User: What surface does this minibinder cover on its target, a putative 3-mercaptopyruvate sulfurtransferase from Pseudomonadota?

Target: MTLLDARALPRFRGEVEPLDPVAGHIPGAQCATFTENLDAQGRFLTPAQLQERFATLLGSRPASDLVAYCGSGVTACHNLFALCLAGYPLAPLYAGSWSEWITQPERPVAVGD

Starting binder: QDPLEILMRLLKRIRRLFKARRKSKSRGYFREFFRSKAFRKEVAEDLRTFLRSFFRYEFPDDSDSDIDDVIEEIVELFMEVMN

Predicted structure:
């Protein structure tokens, strides 16, 4: 399983958390900040550019193991859409995302990269 | 893959999420959290940003003001689902 976290890097690292009561990210997740799917005009990058972006993020890992999440579940859909534009299949969404993950204190939390 | 079809599948996932949050049995933190002004503002802005990115991609010739009007109608509909 390869978890992609769509949130900004400072929230992913646990450096700021303006909304949820617990800072950090799901252990083993990769930061894939959704605004990096866009150019300077706020338009999605081309399919070729998006394919290059996600190929770099995945490295040798198979795209079939991707699961998208974020803070509230919405910006993960930005990553899912971008993945589809890049030619990847529509991956699963962890819809509850960070806000749900932290509701159970037994669940582990990671900080940093 | 058809971008509009992908969008519709993703919006269905978001709608289900919002319905689940509306029906939350949690008392205290999570009930108040999902109803908080800060949470609702972030969710609405995230949805607005996602939709704007889509409309700019699929309808690049439409003006920003026309796109933003449609986006605000959709955002209001989804935020009502979470009420």
């Amino acid at each position: 399983m390869t978890l992609l976290d769509a949130r900004a890097l400072p929230r992913f690292r646990g450096e700021v958390e303006p909304l949820d009561p617990v800072a950090g990210h799901i252990p083993g997740a990769q930061c894939a900040t959704f605004t990096e799917n866009l150019d300077a005009q706020g338009r999605f990058l081309t399919p070729a550019q998006l394919q290059e972006r996600f190929a770099t993020l995945l490295g040798s890992r198979p795209a079939s193991d991707l699961v998208a999440y974020c803070g509230s579940g919405v910006t993960a859909c930005h990553n899912l859409f971008a993945l589809c534009l890049a030619g990847y299949p529509l991956a699963p969404l962890y819809a509850g995302s960070w806000s749900e993950w932290i509701t159970q204190p037994e669940r582990p939390v990671a900080v940093g990269d | 893959q058809d971008p509009l079809e992908i969008l519709m599948r993703l919006l269905k996932r978001i709608r289900r999420l919002f319905k689940a949050r509306r029906k939350s049995k949690s008392r205290g933190y999570f009930r108040e959290f999902f109803r908080s002004k800060a949470f609702r503002k972030e969710v609405a802005e995230d949805l607005r940003t996602f939709l704007r990115s889509f409309f700019r991609y699929e309808f690049p010739d439409d003006s920003d003001s026309d796109i933003d009007d449609v986006i605000e109608e959709i955002v209001e509909l989804f935020m009502e689902v979470m009420n």

Model: The binder's first and third helices cover a largely hydrophobic patch around the target's Val74, Cys77 and Phe81, bordered by loops. Every structure and every effect on binding here is a computer prediction, not a measurement.

User: What about Leu47→Ser/Arg56→Thr? Leu47 touches the target's Val74, while Arg56 meets its Arg43 and hydrogen-bonds to its Gln41 backbone.

Model: This mutant ranks lower than the start. Both replacements only graze the target, and the binder's Phe18 also leaves Val74. Thinner hydrophobic cover may be responsible, though the lost hydrogen bond could contribute.

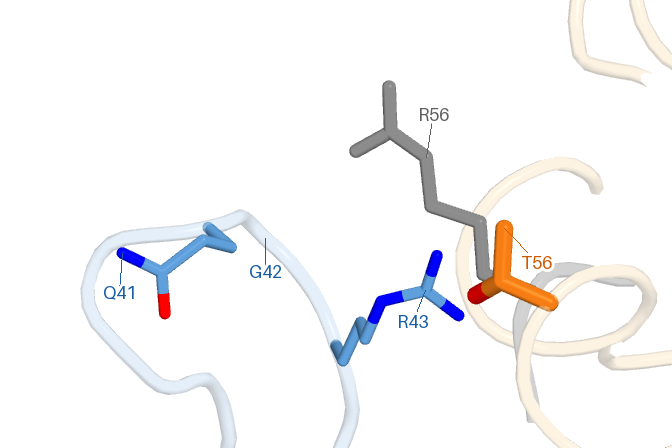
Arg56→Thr near the target's Gln41 and Arg43, with the old side chain gray, the new orange and target residues blue. Dashes in these pictures mark polar contacts in a single prediction; only those that persist from model to model count as bonds in the text.

User: And Tyr29→Phe/Leu47→Val? These residues touch the target's Pro21 and Val74, respectively.

Model: It is a far poorer predicted binder. No reliable bound arrangement emerges, so contacts cannot explain why two conservative mutations cost so much.

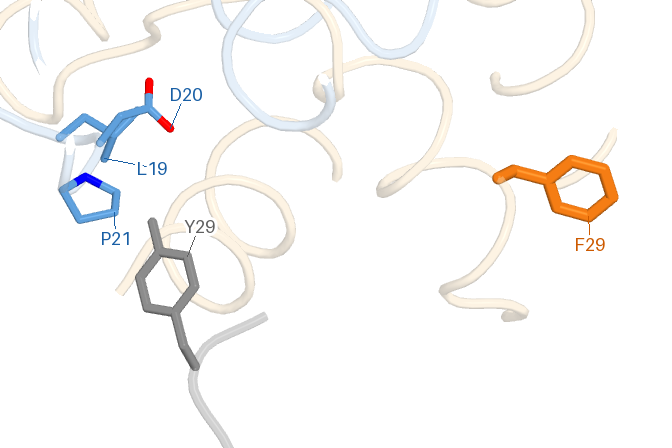
Tyr29→Phe, overlaid on the earlier pose, near the target's Asp20 and Pro21.

User: What of Arg21→Ser/Asp46→His? Arg21 hydrogen-bonds to the target's Ser72 backbone, and Asp46 lies against its Val74 and Thr75.

Model: The pair is predicted to diminish binding. Ser21 makes no lasting contact, while His46 keeps both neighbours and adds the target's Phe34. Lost reach at 21 or a poorly suited ring at 46 could be the cause.

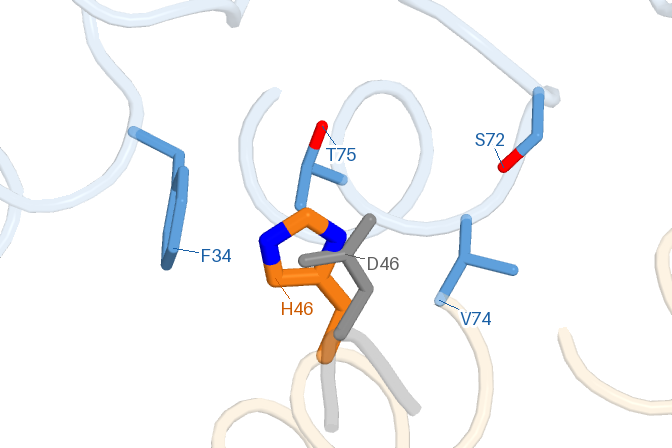
Asp46→His among the target's Phe34, Val74 and Thr75.

User: How about Arg9→Ala/Asp46→Ser? Arg9 rests against the target's Leu90, and Asp46 against its Val74 and Thr75.

Model: Affinity is expected to drop. Ala9 falls out of contact and Ser46 keeps only Val74, so shortening either side chain may leave too much surface uncovered.

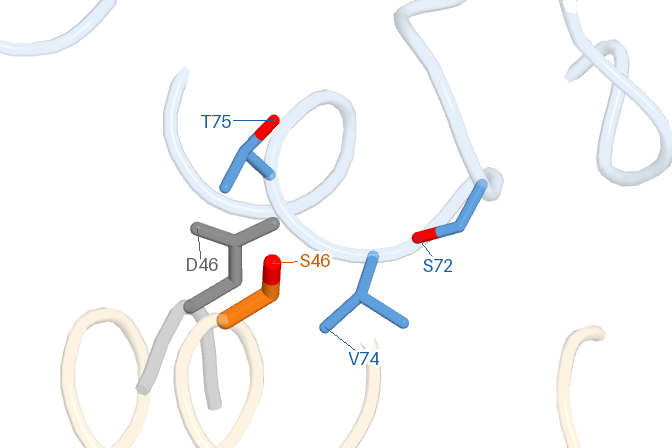
Asp46→Ser beside the target's Ser72, Val74 and Thr75.

User: And Lys12→Arg/Glu42→Ala? Lys12 has no stable partner, while Glu42 touches the target's Leu19 and forms a salt bridge with its Arg11.

Model: The ranking holds about level. Arg12 stays free, and Ala42 retains Leu19 without the salt bridge. That charge pair seems dispensable, though new binder contacts with the target's Ser99 and Ile102 may compensate.

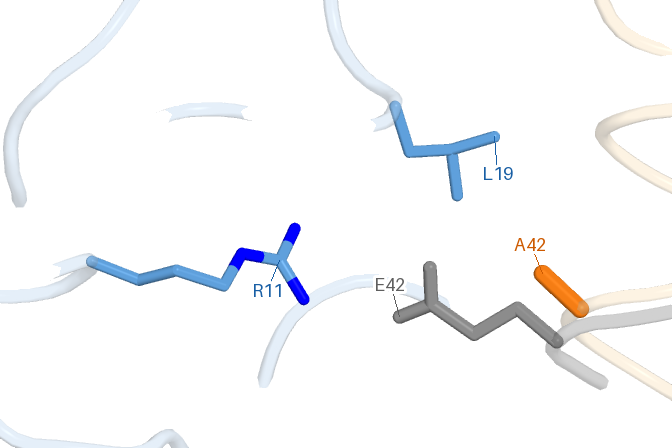
Glu42→Ala near the target's Arg11 and Leu19.

User: What happens with Tyr29→His/Phe39→Arg? Tyr29 meets the target's Pro21, and Phe39 its Leu19 and Ser72.

Model: Predicted binding is essentially unchanged. His29 loses contact. Arg39 keeps Leu19 and forms a salt bridge with the target's Asp20, but approaches its positive Arg11, so attraction and repulsion may cancel.

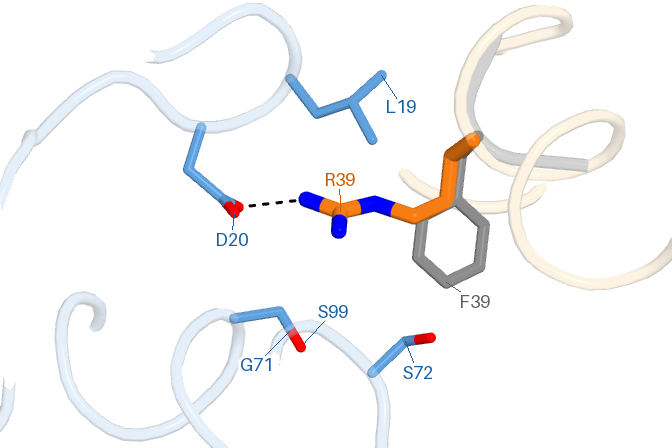
Phe39→Arg near the target's Leu19, Asp20 and Ser72.

User: Consider Leu17→Phe/Ser53→Ile. Leu17 sits against the target's Gly73 and Ala95, while Ser53 touches its Phe44 and hydrogen-bonds to its His78.

Model: This mutant ranks far below the start. Phe17 adds the target's Gly96 and Ile53 adds its Leu38, but the His78 bond disappears, as does Glu42's salt bridge. Isoleucine cannot hydrogen-bond through its side chain, and a rigid ring at 17 may crowd the target's backbone.

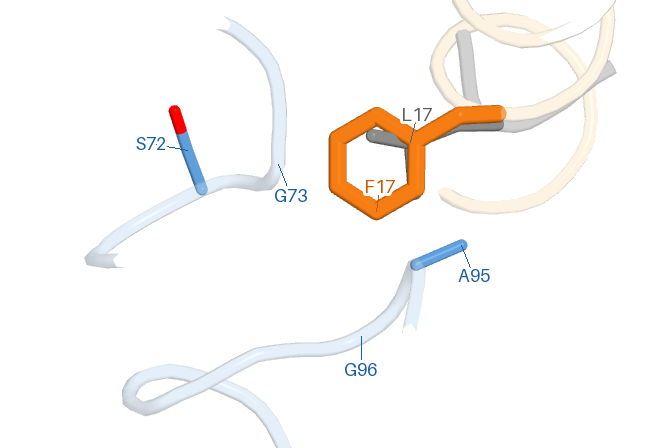
Leu17→Phe against the target's Gly73, Ala95 and Gly96.

User: What about Leu17→Met/Ser53→Asn, replacing the same residues beside the target's Gly73 and His78?

Model: It is a better predicted binder and becomes the best design so far. Met17 keeps the target's Gly73 and Ala95. Asn53 preserves the His78 hydrogen bond, adds another to the target's Gly42 backbone and touches its Leu38 and Phe44. An amide can bridge two polar partners, and flexible methionine may suit a tight spot, but their effects cannot be separated.

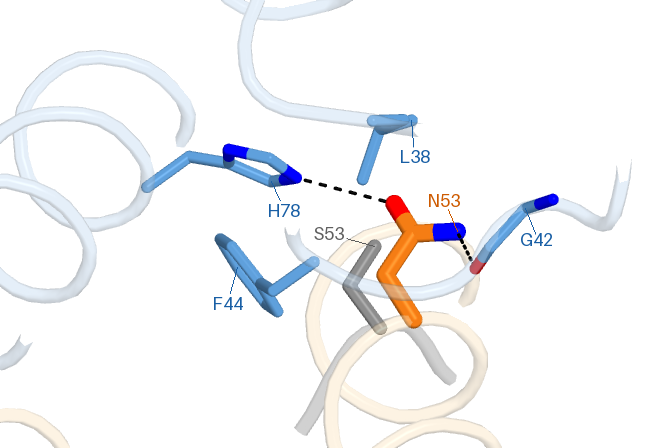
Ser53→Asn among the target's Leu38, Gly42, Phe44 and His78.

User: On that design, what does Glu42→Gln/Arg56→Glu do? Glu42 pairs with the target's Arg11, and Arg56 bonds to its Gln41 backbone.

Model: It ranks about the same as the best design so far. Gln42 keeps the target's Leu19, and Glu56 merely brushes its Gly42 and Arg43. Both polar links vanish, suggesting that neither is essential.

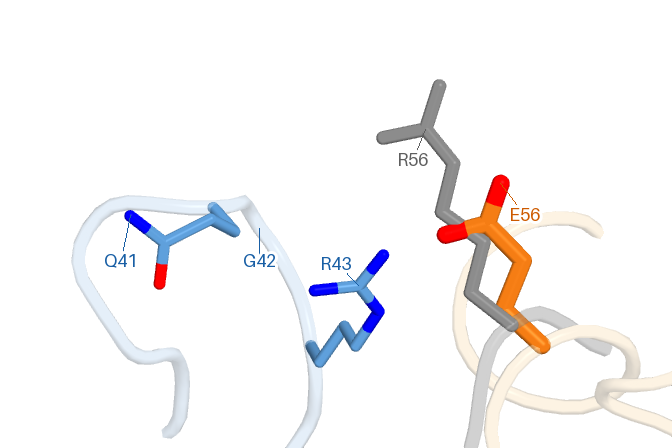
Arg56→Glu beside the target's Gln41, Gly42 and Arg43.

User: And Gln1→Ser/Arg27→Asn? Gln1 skims the target's Cys84 and Tyr88, while Arg27 has no regular partner.

Model: Expected affinity hardly moves. Ser1 is out of contact and Asn27 just reaches the target's Thr103. Both loop positions are probably too peripheral to matter much.

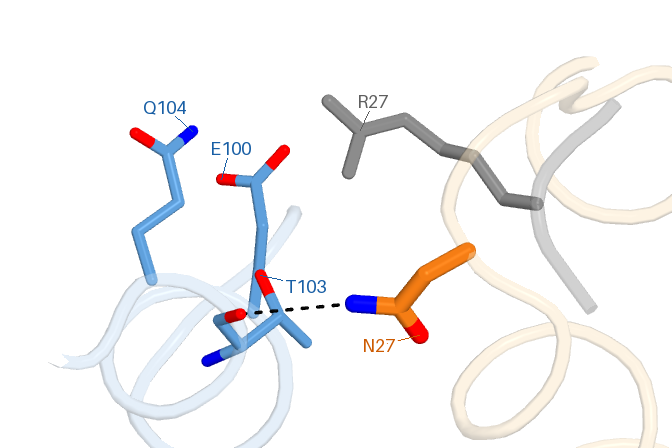
Arg27→Asn near the target's Glu100, Thr103 and Gln104.

User: How does Arg9→Ile/Arg21→Met fare? Arg9 touches the target's Leu90, and Arg21 now hydrogen-bonds to its Ser72 and Ala95 backbones.

Model: There is no clear change in rank. Ile9 grazes Leu90, and Met21 grazes Ser72 without either bond. Both arginines appear replaceable, which hints that position 46 drove the earlier losses, though the very short alanine and serine may have contributed.

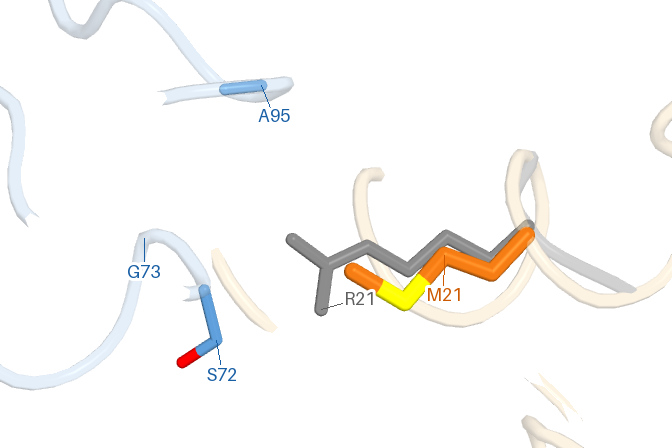
Arg21→Met near the target's Ser72, Gly73 and Ala95.

User: What about Phe30→Leu/Phe33→Leu in the second helix? Phe30 touches the target's Ser99, Glu100 and Thr103, and Phe33 its Leu19, Asp20 and Ser99.

Model: These mutations are predicted to boost binding, and this mutant becomes the best design so far. Leu30 keeps all three neighbours, Leu33 only brushes Asp20 and Ser99, and the binder's Tyr29 gains Asp20. Smaller side chains may let the helix settle against this fairly polar edge, although the contacts give no firm explanation.

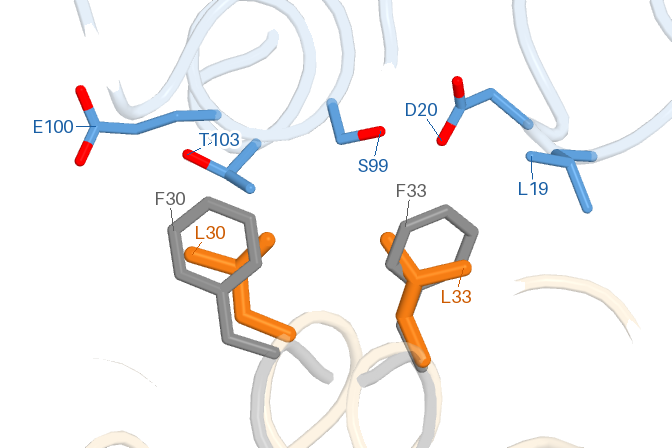
Phe30→Leu/Phe33→Leu near the target's Leu19, Asp20, Ser99, Glu100 and Thr103.

User: With those leucines kept, what of Glu5→Ala/Thr49→Ile? Glu5 has no consistent target contact, and Thr49 meets the target's Phe34.

Model: The mutant is a comparable predicted binder. Ala5 stays clear and Ile49 still meets Phe34, so the extra hydrophobicity apparently adds little.

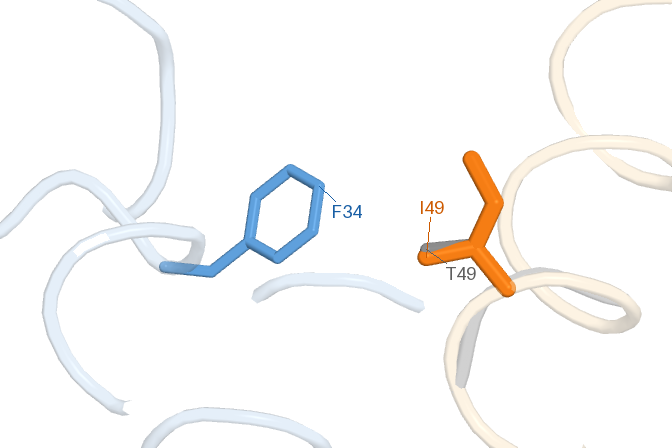
Thr49→Ile beside the target's Phe34.

User: And Arg13→Trp/Tyr57→Thr? Arg13 lies along the target's Leu90 and hydrogen-bonds to its Ala91 backbone, while Tyr57 covers its Phe44 and Leu85.

Model: This is expected to reduce affinity sharply, and the complex cannot be modelled with confidence. Tryptophan may be too bulky to stand in for arginine, or threonine too small to cover the hydrophobic pair.

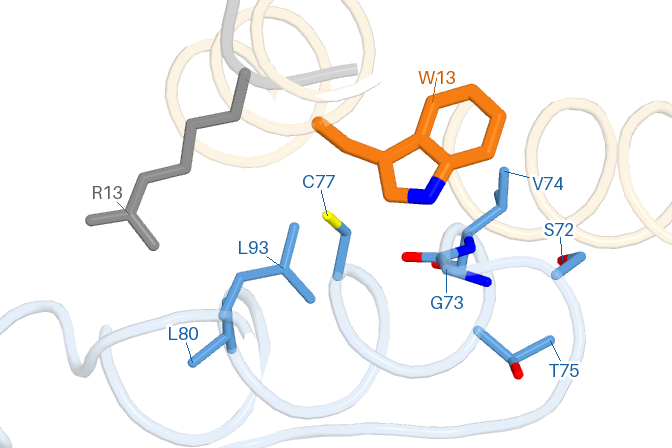
Arg13→Trp, overlaid on the earlier pose, near the target's Val74, Cys77, Leu80 and Leu93.

User: What does Arg9→Lys/Asp46→Glu do? Arg9 meets the target's Leu90, while Asp46 touches its Val74 and Thr75 and now hydrogen-bonds to its Ser72.

Model: Predicted binding stays much the same. Both replacements keep those contacts, though the binder's Leu47 and Thr49 lose theirs. Unlike histidine or serine, glutamate preserves the carboxylate at 46, which may explain the tolerance.

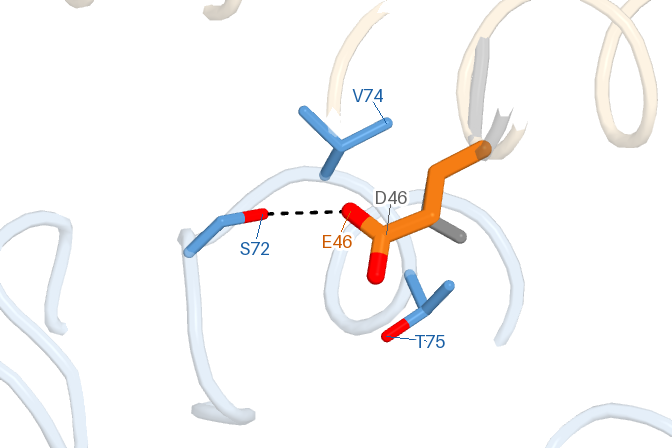
Asp46→Glu beside the target's Ser72, Val74 and Thr75.

User: And Arg16→Asn/Ala38→Pro? Arg16 has no steady partner, and Ala38 lightly touches the target's Leu19.

Model: It ranks level with the best design so far. Asn16 remains free and Pro38 still skims Leu19. Proline is probably tolerated because it sits near the start of its helix.

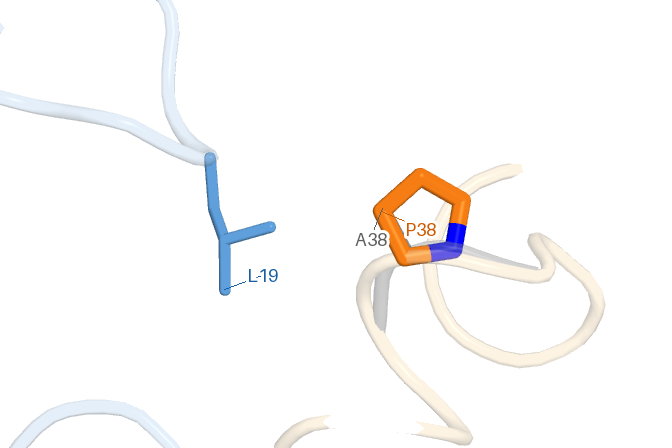
Ala38→Pro near the target's Leu19.

User: Which design comes out best, and what does this target want?

Model: The best carries Leu17→Met/Phe30→Leu/Phe33→Leu/Ser53→Asn. It ranks above the start, with a confidently predicted interface.

Final binder: QDPLEILMRLLKRIRRMFKARRKSKSRGYLRELFRSKAFRKEVAEDLRTFLRNFFRYEFPDDSDSDIDDVIEEIVELFMEVMN

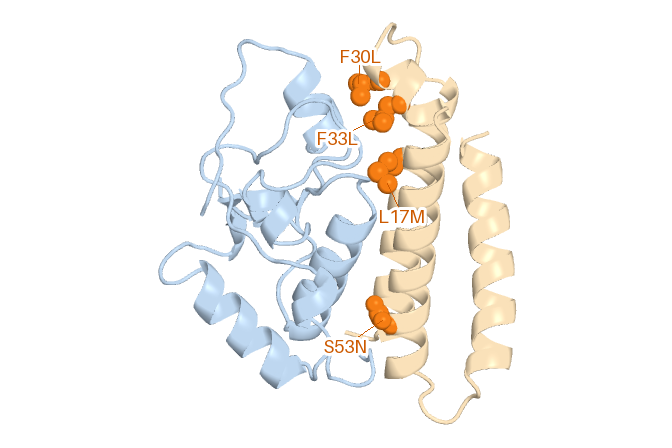
The whole final complex, with the target pale blue, the binder pale orange and side chains that differ from the start as orange spheres.

The predictions favor hydrophobic cover of the target's Val74, Cys77, Leu80 and Phe81. The binder's Ile6, Leu10, Ile14, Phe18, Phe50 and Phe54 supply it, although none was varied. Leu47 joins them, and both mutants that shrank it ranked lower.

Around that core, the predictions favor flexible methionine at binder position 17, asparagine at 53 to bridge the target's Gly42 and His78, a carboxylate at 46 near its Ser72, and leucines at 30 and 33. Arg13 and Tyr57 are best retained, while positions 9, 21, 42 and 56 accept some substitutions.

The combinations to avoid are phenylalanine at 17 with isoleucine at 53, tryptophan at 13 with threonine at 57, and phenylalanine at 29 with valine at 47. Because the mutations came in pairs, each single-residue preference remains an inference.